Side-chain swaps in a minibinder against a HigA antidote protein

The target is a bacterial HigA family addiction module antidote protein.

Target sequence: MQTELIPNPHAGETLREDFMKPLRLSQSELAGHLGVSETALADLVRGKRSLTPAMALRLSRYFGNSAEFWLGLQRDYDLMEARRKLEDRIALRVQPRELVPA

Starting binder sequence: SERHASLLLYELEAVRPEAYREARRAAGEGAPPEEVADEALEDPELRELLERAMPIPLEAYRGR

The predicted pose of the binder on its target:
């Protein structure tokens, strides 16, 4: 379980605020370095597009951190959103498996 | 800050899961991310690894 203590912004916000801004990278420059369209990067940064494994590999190659860093951010964001939207409905429709007697 | 500490811990868990678990254990149950980061950064090897992975000075990731 990664933490409830992290603010759960979309991974694109982390990319913009904690990587691009400190390194003074524009979206145009980064899209060029990553080999992706500016539209794809802009959508990611705005939170309109999920961070895919392919993008995680490109970001990892460029920035030097792990692809798992990026995917972990996306994973936790997706789970948080799913809990907020679906958890009560799931609890009504799916019951925990009963433990099997010996 | 708490946000920055949490980001550092995402990377630590990804690349050194055993070191991450040890840092959490050493900081204690329920410890905030800053305290877990402080424990991890006691190890010079982890400090060097994380400095290369993160774009801002590690002071921003510490609680101390």
């Amino acid at each position: 379980m990664q933490t409830e203590l992290i603010p759960n912004p979309h991974a694109g916000e982390t990319l913009r605020e904690d990587f691009m801004k400190p390194l003074r990278l524009s979206q145009s420059e980064l899209a060029g370095h990553l080999g992706v369209s500016e539209t794809a990067l802009a959508d990611l940064v705005r939170g309109k597009r999920s961070l895919t494994p392919a993008m995680a590999l490109r970001l990892s190659r460029y920035f030097g951190n792990s692809a798992e860093f990026w995917l972990g951010l996306q994973r936790d964001y997706d789970l948080m959103e799913a809990r907020r939207k679906l958890e009560d409905r799931i609890a009504l429709r799916v019951q925990p498996r009963e433990l099997v007697p010996a | 800050s708490e946000r920055h500490a949490s980001l550092l811990l995402y990377e630590l868990e990804a690349v050194r899961p055993e070191a991450y678990r040890e840092a959490r254990r050493a900081a204690g149950e329920g410890a905030p991310p800053e305290e877990v980061a402080d424990e991890a950064l006691e190890d010079p090897e982890l400090r060097e690894l994380l400095e290369r992975a993160m774009p801002i000075p590690l002071e921003a990731y510490r609680g101390r």

Every structure and binding outcome here comes from computation rather than experiment.

In the first trial, the models suggest that binder swaps E13→P and P55→E greatly loosen binding relative to the parent (the best design so far). The variant has no reliable placement. P55, in helix 5, rests on target F19 and L23, hydrophobic neighbors that may disfavor a charge. E13 only grazes target Q2, but proline could distort helix 1.

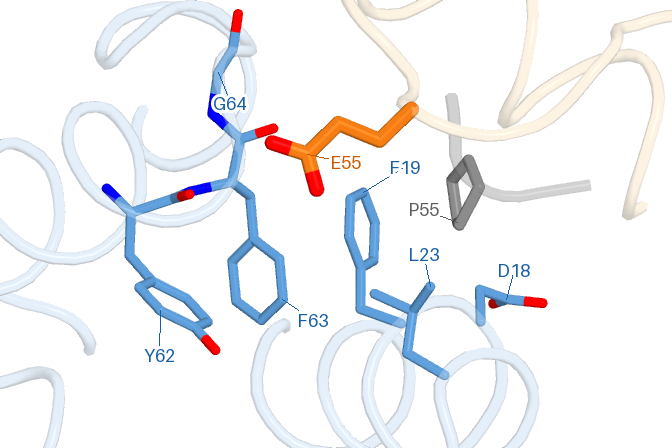
P55→E overlaid on the parent's pose near target F19 and L23, with the old side chain gray, the new one orange and target residues blue. Dashes in these pictures mark polar contacts in a single prediction; the text goes by what most predictions agree on, which may be fewer bonds.

Owing to R3→K and Y10→H, both in helix 1, the complex is predicted to weaken. R3 forms a salt bridge with target D18, while Y10 lies against target I6, F69, G72 and L73 and hydrogen bonds to D76. Both replacements are shorter and may fall short of these partners, though the variant's pose is too uncertain to tell.

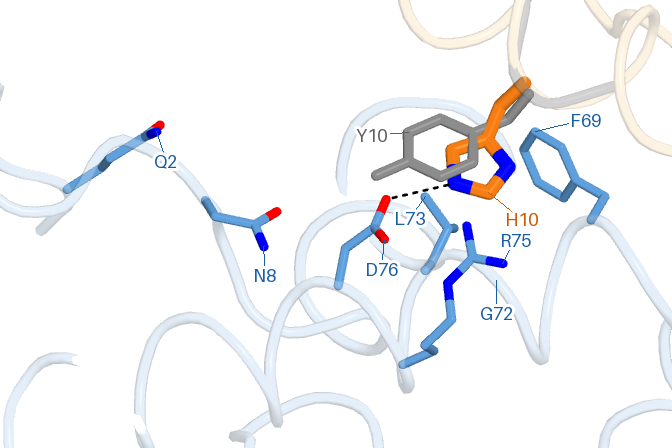
Y10→H beside target F69, L73 and D76.

In this binder, P32→F with I56→R reduces predicted binding. Loop position 32 has no lasting target contact either way. In helix 5, R56 keeps the isoleucine's contact with target P22, adding a salt bridge to D18 and a hydrogen bond to the E17 backbone. These favorable-looking contacts do not explain the decline.

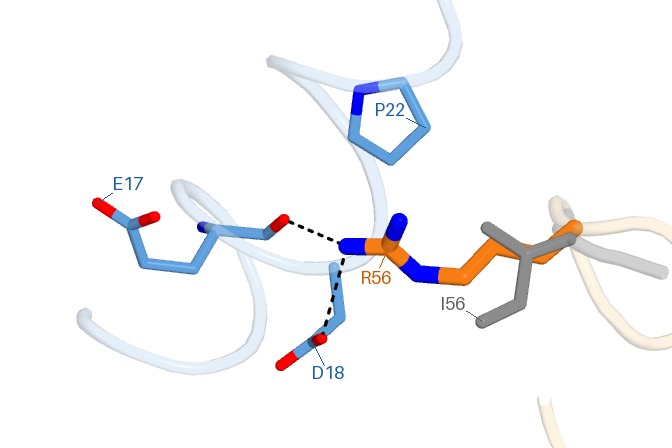
I56→R near target E17, D18 and P22.

Consider E2→P with P55→I, which tends to worsen modeled binding. Position 2, early in helix 1, loses a faint touch with target L5. I55 meets target L23 and F63 in place of F19 and L23, and binder I56 gains contact with target D18. Isoleucine suits such hydrophobic partners, so the cause is unclear.

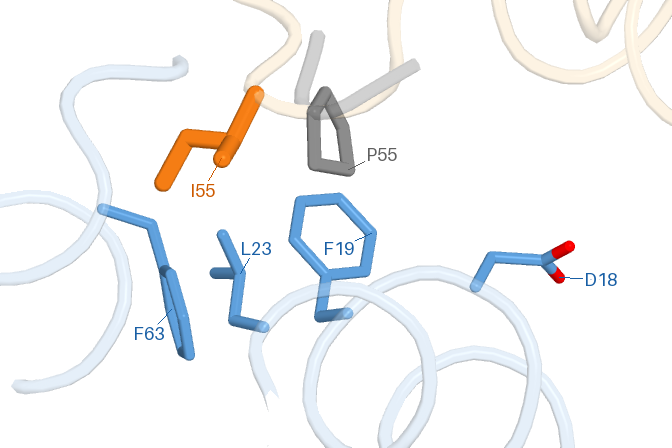
P55→I among target F19, L23 and F63.

The verdict on S6→I with I56→G is improved predicted binding, and both swaps enter the parent. Position 6, in helix 1, gives up contact with target I6, and G56 leaves target P22 and only brushes D18. Binder P55 releases target F19 and L23, while binder M54 gains target N65. Glycine may let this segment settle differently, or isoleucine may steady helix 1.

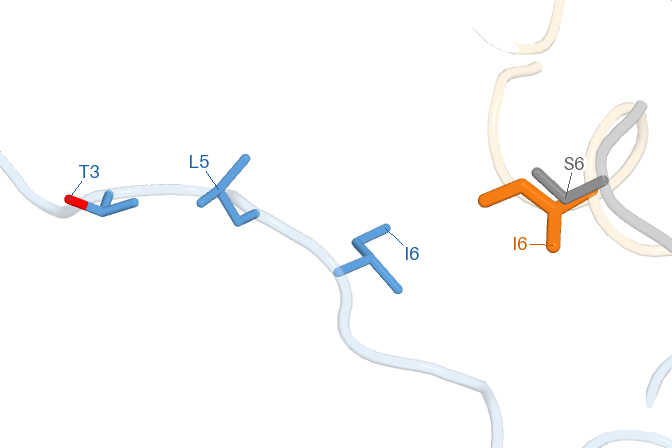
S6→I near target T3, L5 and I6.

The modeled complex suggests that R3→Y with A37→V leaves binding about unchanged, so the parent stays. Y3 trades the D18 salt bridge for packing on target I6 and P9 and hydrogen bonds to T14 and D18, perhaps an even exchange. Position 37, in helix 3, stays clear of the target. Binder M54 shifts from target N65 and F69 toward D18.

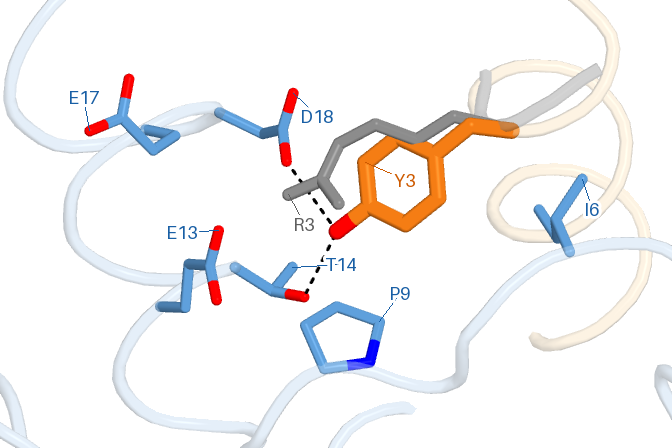
R3→Y beside target P9, T14 and D18.

With R3→V and L7→W, the complex is expected to weaken sharply, and it adopts no dependable pose. L7, in helix 1, nestles against target T14, D18, F69 and L73, where tryptophan is probably too bulky. Valine at position 3 also offers neither a charge nor a side-chain hydrogen bond.

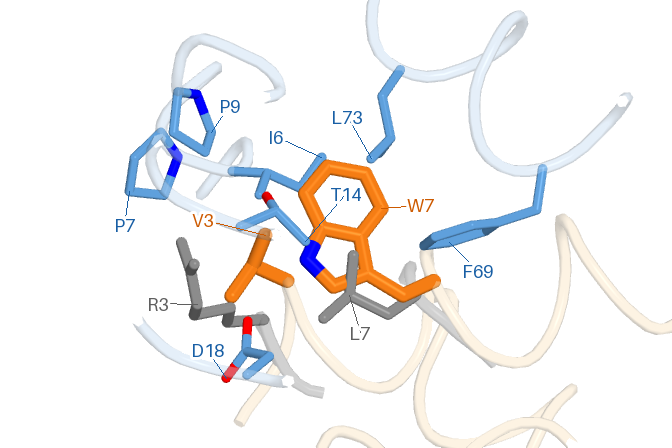
L7→W and R3→V near target T14, D18, F69 and L73.

Here, R3→H with E11→T greatly reduces predicted binding and leaves the placement unresolved. E11, in helix 1, lies against target N65 and hydrogen bonds to S66, including its backbone. Threonine is short and uncharged and probably cannot reproduce those bonds, while histidine is unlikely to preserve the salt bridge from R3 to target D18.

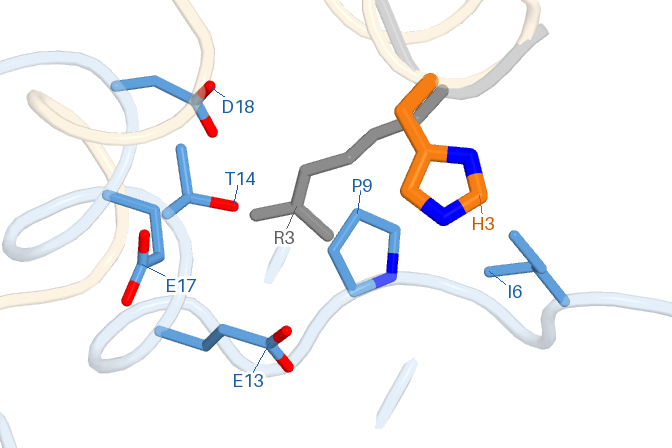
R3→H overlaid on the parent's pose near target T14 and D18.

Take R3→N with A14→V, which worsens computed binding considerably. N3 loses target D18 and finds no stable replacement. V14, in helix 1, touches target E68 as alanine did. Binder Y10 gains hydrogen bonds to the backbone of target G72 and L73, while binder L7 loses L73. Both the missing anchor at position 3 and a slight displacement by the branched valine are plausible causes.

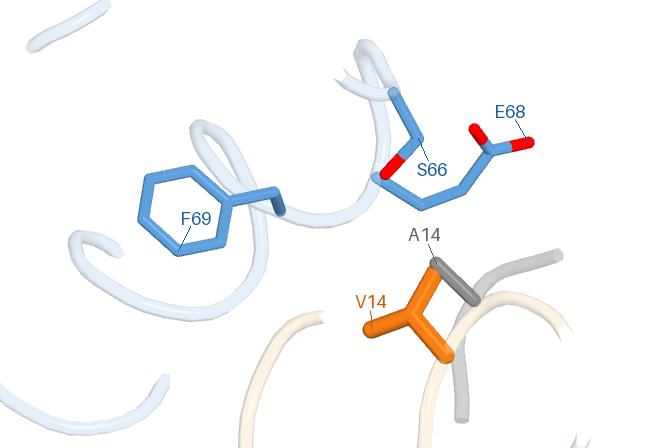
A14→V beside target S66, E68 and F69.

For E11→D with P57→G, the prediction is much poorer binding, without a credible pose. Aspartate keeps the charge but is one carbon shorter, which may put target S66 out of reach. Glycine also removes the rigid ring that P57, in helix 5, sets against target F19.

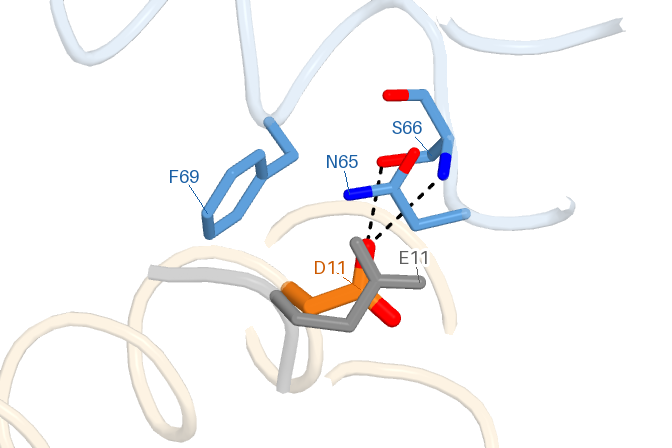
E11→D near target N65, S66 and F69.

Modeling suggests that E11→M with M54→Y loosens binding drastically, leaving no settled arrangement. Methionine has the length of glutamate but no carboxylate to offer target S66. Binder M54, in a loop, fits against target F19, N65 and F69, a space that may suit a flexible chain better than a stiff ring.

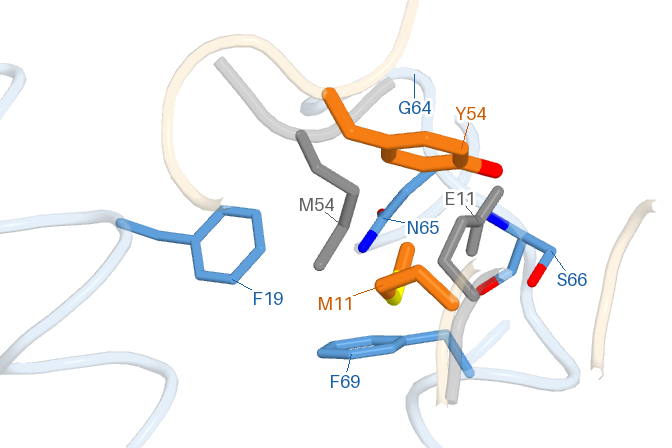
E11→M and M54→Y overlaid on the parent's pose near target F19, N65, S66 and F69.

Owing to Y10→H and V15→H, the complex is predicted to become far weaker, with no trustworthy pose. V15, in helix 1, merely skims target S66, though a larger residue could crowd it. Histidine at position 10 has now accompanied a decline twice, consistent with too little reach across target F69 and L73 to D76.

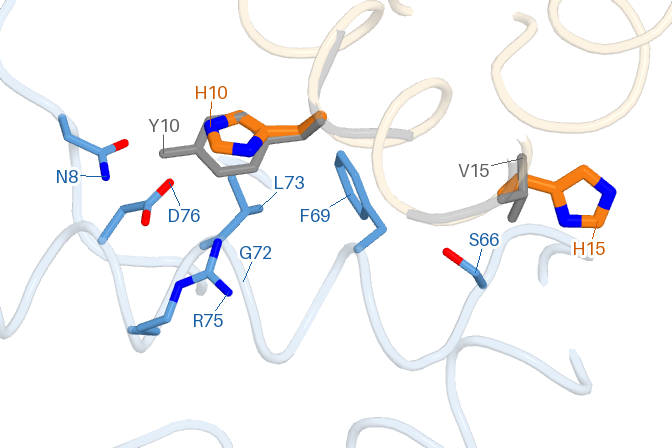
Y10→H and V15→H near target S66, F69, L73 and D76.

In this binder, Y10→E with A53→S severely reduces expected binding, and the docking becomes uncertain. Glutamate would bring negative charge toward target D76, the tyrosine's hydrogen-bond partner, making repulsion likely. A53, in helix 4, sits against target N65, and the effect of adding a hydroxyl there cannot be separated out.

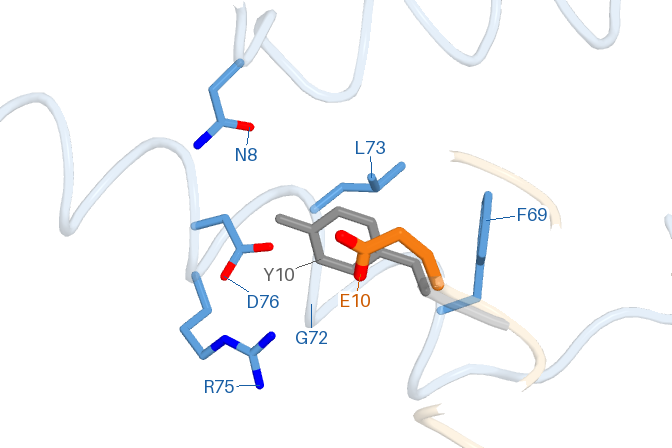
Y10→E beside target L73, R75 and D76.

Consider R3→Y with A14→V, which tends to worsen predicted binding. Y3 exchanges the salt bridge for packing on target P9 and a hydrogen bond to T14. V14 still meets target E68, but binder Y10 no longer packs against target D76. Since R3→Y was about neutral alongside the noncontacting A37→V, suspicion falls on V14.

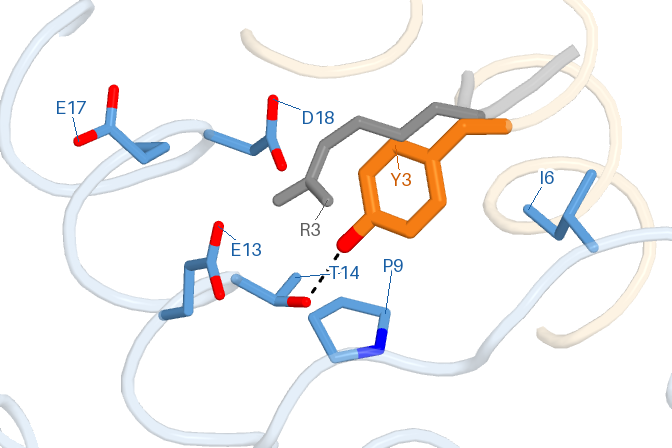
R3→Y near target P9, T14 and D18.

The upshot of Y10→Q with E11→Q is far poorer modeled binding, with no clear placement. Q10 offers less hydrophobic surface to target F69 and L73 and no positive charge for D76. Q11 keeps the shape of glutamate, but a neutral amide should accept hydrogen bonds from target S66 less strongly.

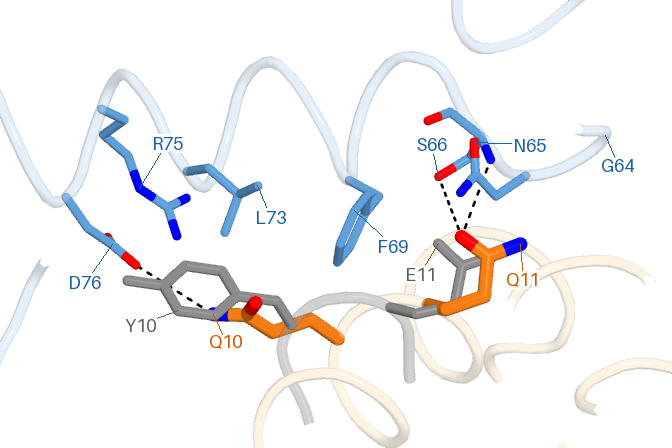
Y10→Q and E11→Q near target S66, F69 and D76.

The modeled complex suggests that A53→K with G56→Y loosens binding. K53 stays on target N65 and adds a hydrogen bond to the G64 backbone. Y56, far larger than glycine, packs on target D18 and P22 and hydrogen bonds to D18 and the E17 backbone. Meanwhile, binder M54 loses target F19 and N65, so the new contacts may come at the expense of a more useful fit.

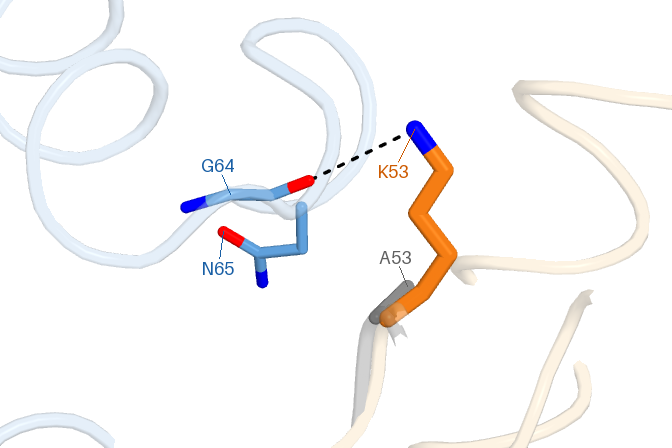
A53→K beside target G64 and N65.

With E11→D and P57→K, the complex is predicted to weaken greatly and lacks a convincing pose. Lysine puts a flexible, charged chain where proline meets target F19. Aspartate again shortens the reach to target S66. Both E11→D variants also replace P57, so the blame cannot be divided.

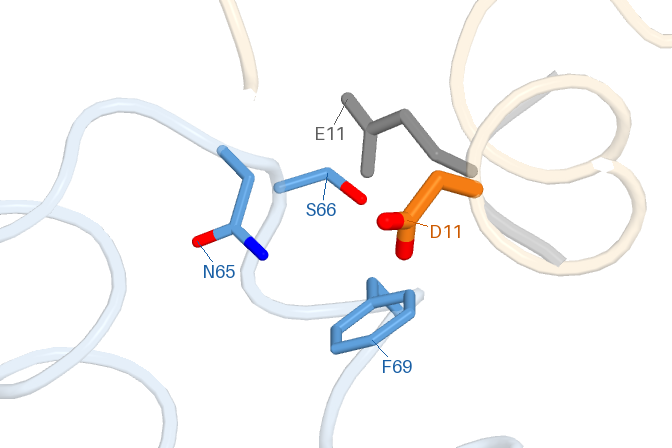
E11→D overlaid on the parent's pose near target N65 and S66.

In this binder, L49→H with P55→I boosts predicted binding, and both swaps join the parent. Neither old residue holds a lasting target contact. H49, in helix 4, now grazes target G64, I55 brushes L23, and binder P57 gains contact with target D18. These small changes explain little. P55→I earlier accompanied a decline, with E2→P and a different parent, so its value may depend on context.

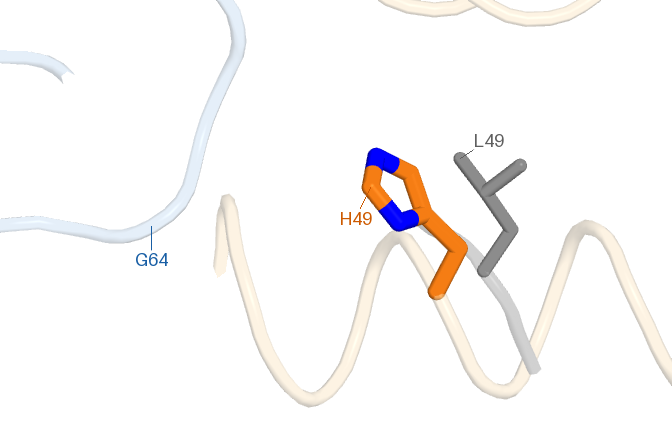
L49→H near target G64.

Consider R3→Y with Y10→K, which tends to improve modeled binding, so both are kept. Y3 leaves target D18 to pack on P9 and hydrogen bond to T14. K10 retains target F69 and L73, loses G72, and turns the hydrogen bond with D76 into a salt bridge. Its long hydrocarbon stem and positive tip seem to suit this site, despite the like charge of nearby target R75. Binder L7 loses target L73, and binder A14 loses target E68. The earlier R3→Y results point toward lysine as the source of the gain, though no variant isolates it.

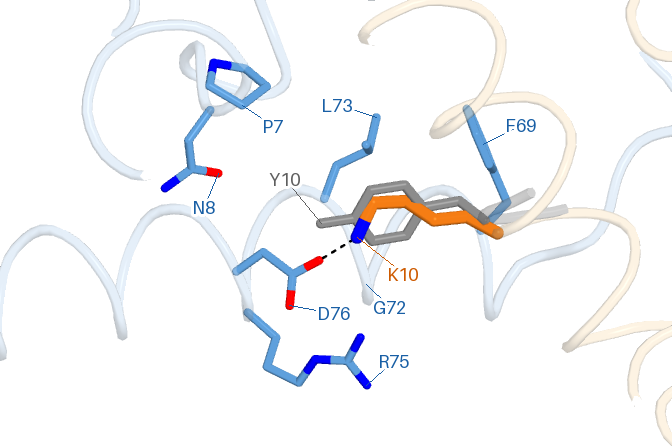
Y10→K among target F69, L73, R75 and D76.

The best design overall carries R3→Y, S6→I, Y10→K, L49→H, P55→I and I56→G. It is predicted to bind far better than the starting binder, with a confidently modeled interface.

Final binder sequence: SEYHAILLLKELEAVRPEAYREARRAAGEGAPPEEVADEALEDPELREHLERAMIGPLEAYRGR

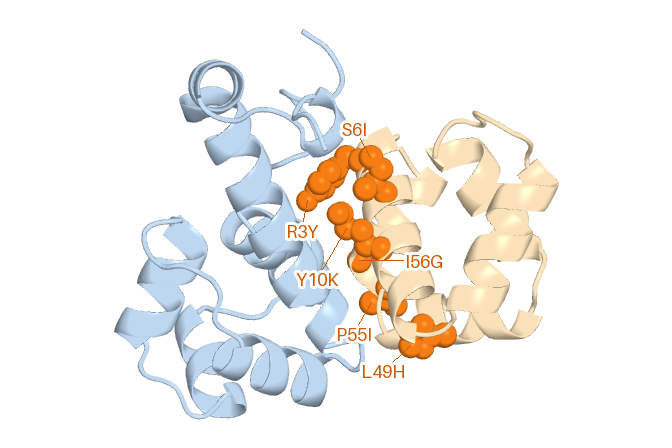
The whole final complex, with the target pale blue, the binder pale orange and side chains that differ from the start as orange spheres.

The predictions favor a binder whose first helix carries much of the interface. They favor leucine at position 7 against target T14, D18 and F69, and a long side chain at position 10 that covers F69 and L73 and donates a hydrogen bond to D76, with lysine in the best design. Position 11 appears to need glutamate for target N65 and S66, since every variant replacing it fares far worse. Position 3 accepts arginine reaching target D18 or tyrosine reaching P9 and T14, while binder H4 hydrogen bonds to D18.

Farther along the binder, the models favor small A53 against target G64 and N65, flexible M54 against F19, N65 and F69, and P57 against D18 and F19, with glycine at position 56. They disfavor shorter residues at position 3, tryptophan at 7, histidine, glutamine or glutamate at 10, valine at 14, glutamate at 55, and large residues at 56, even ones that add hydrogen bonds. Because every trial pairs two swaps, each of these preferences remains an inference.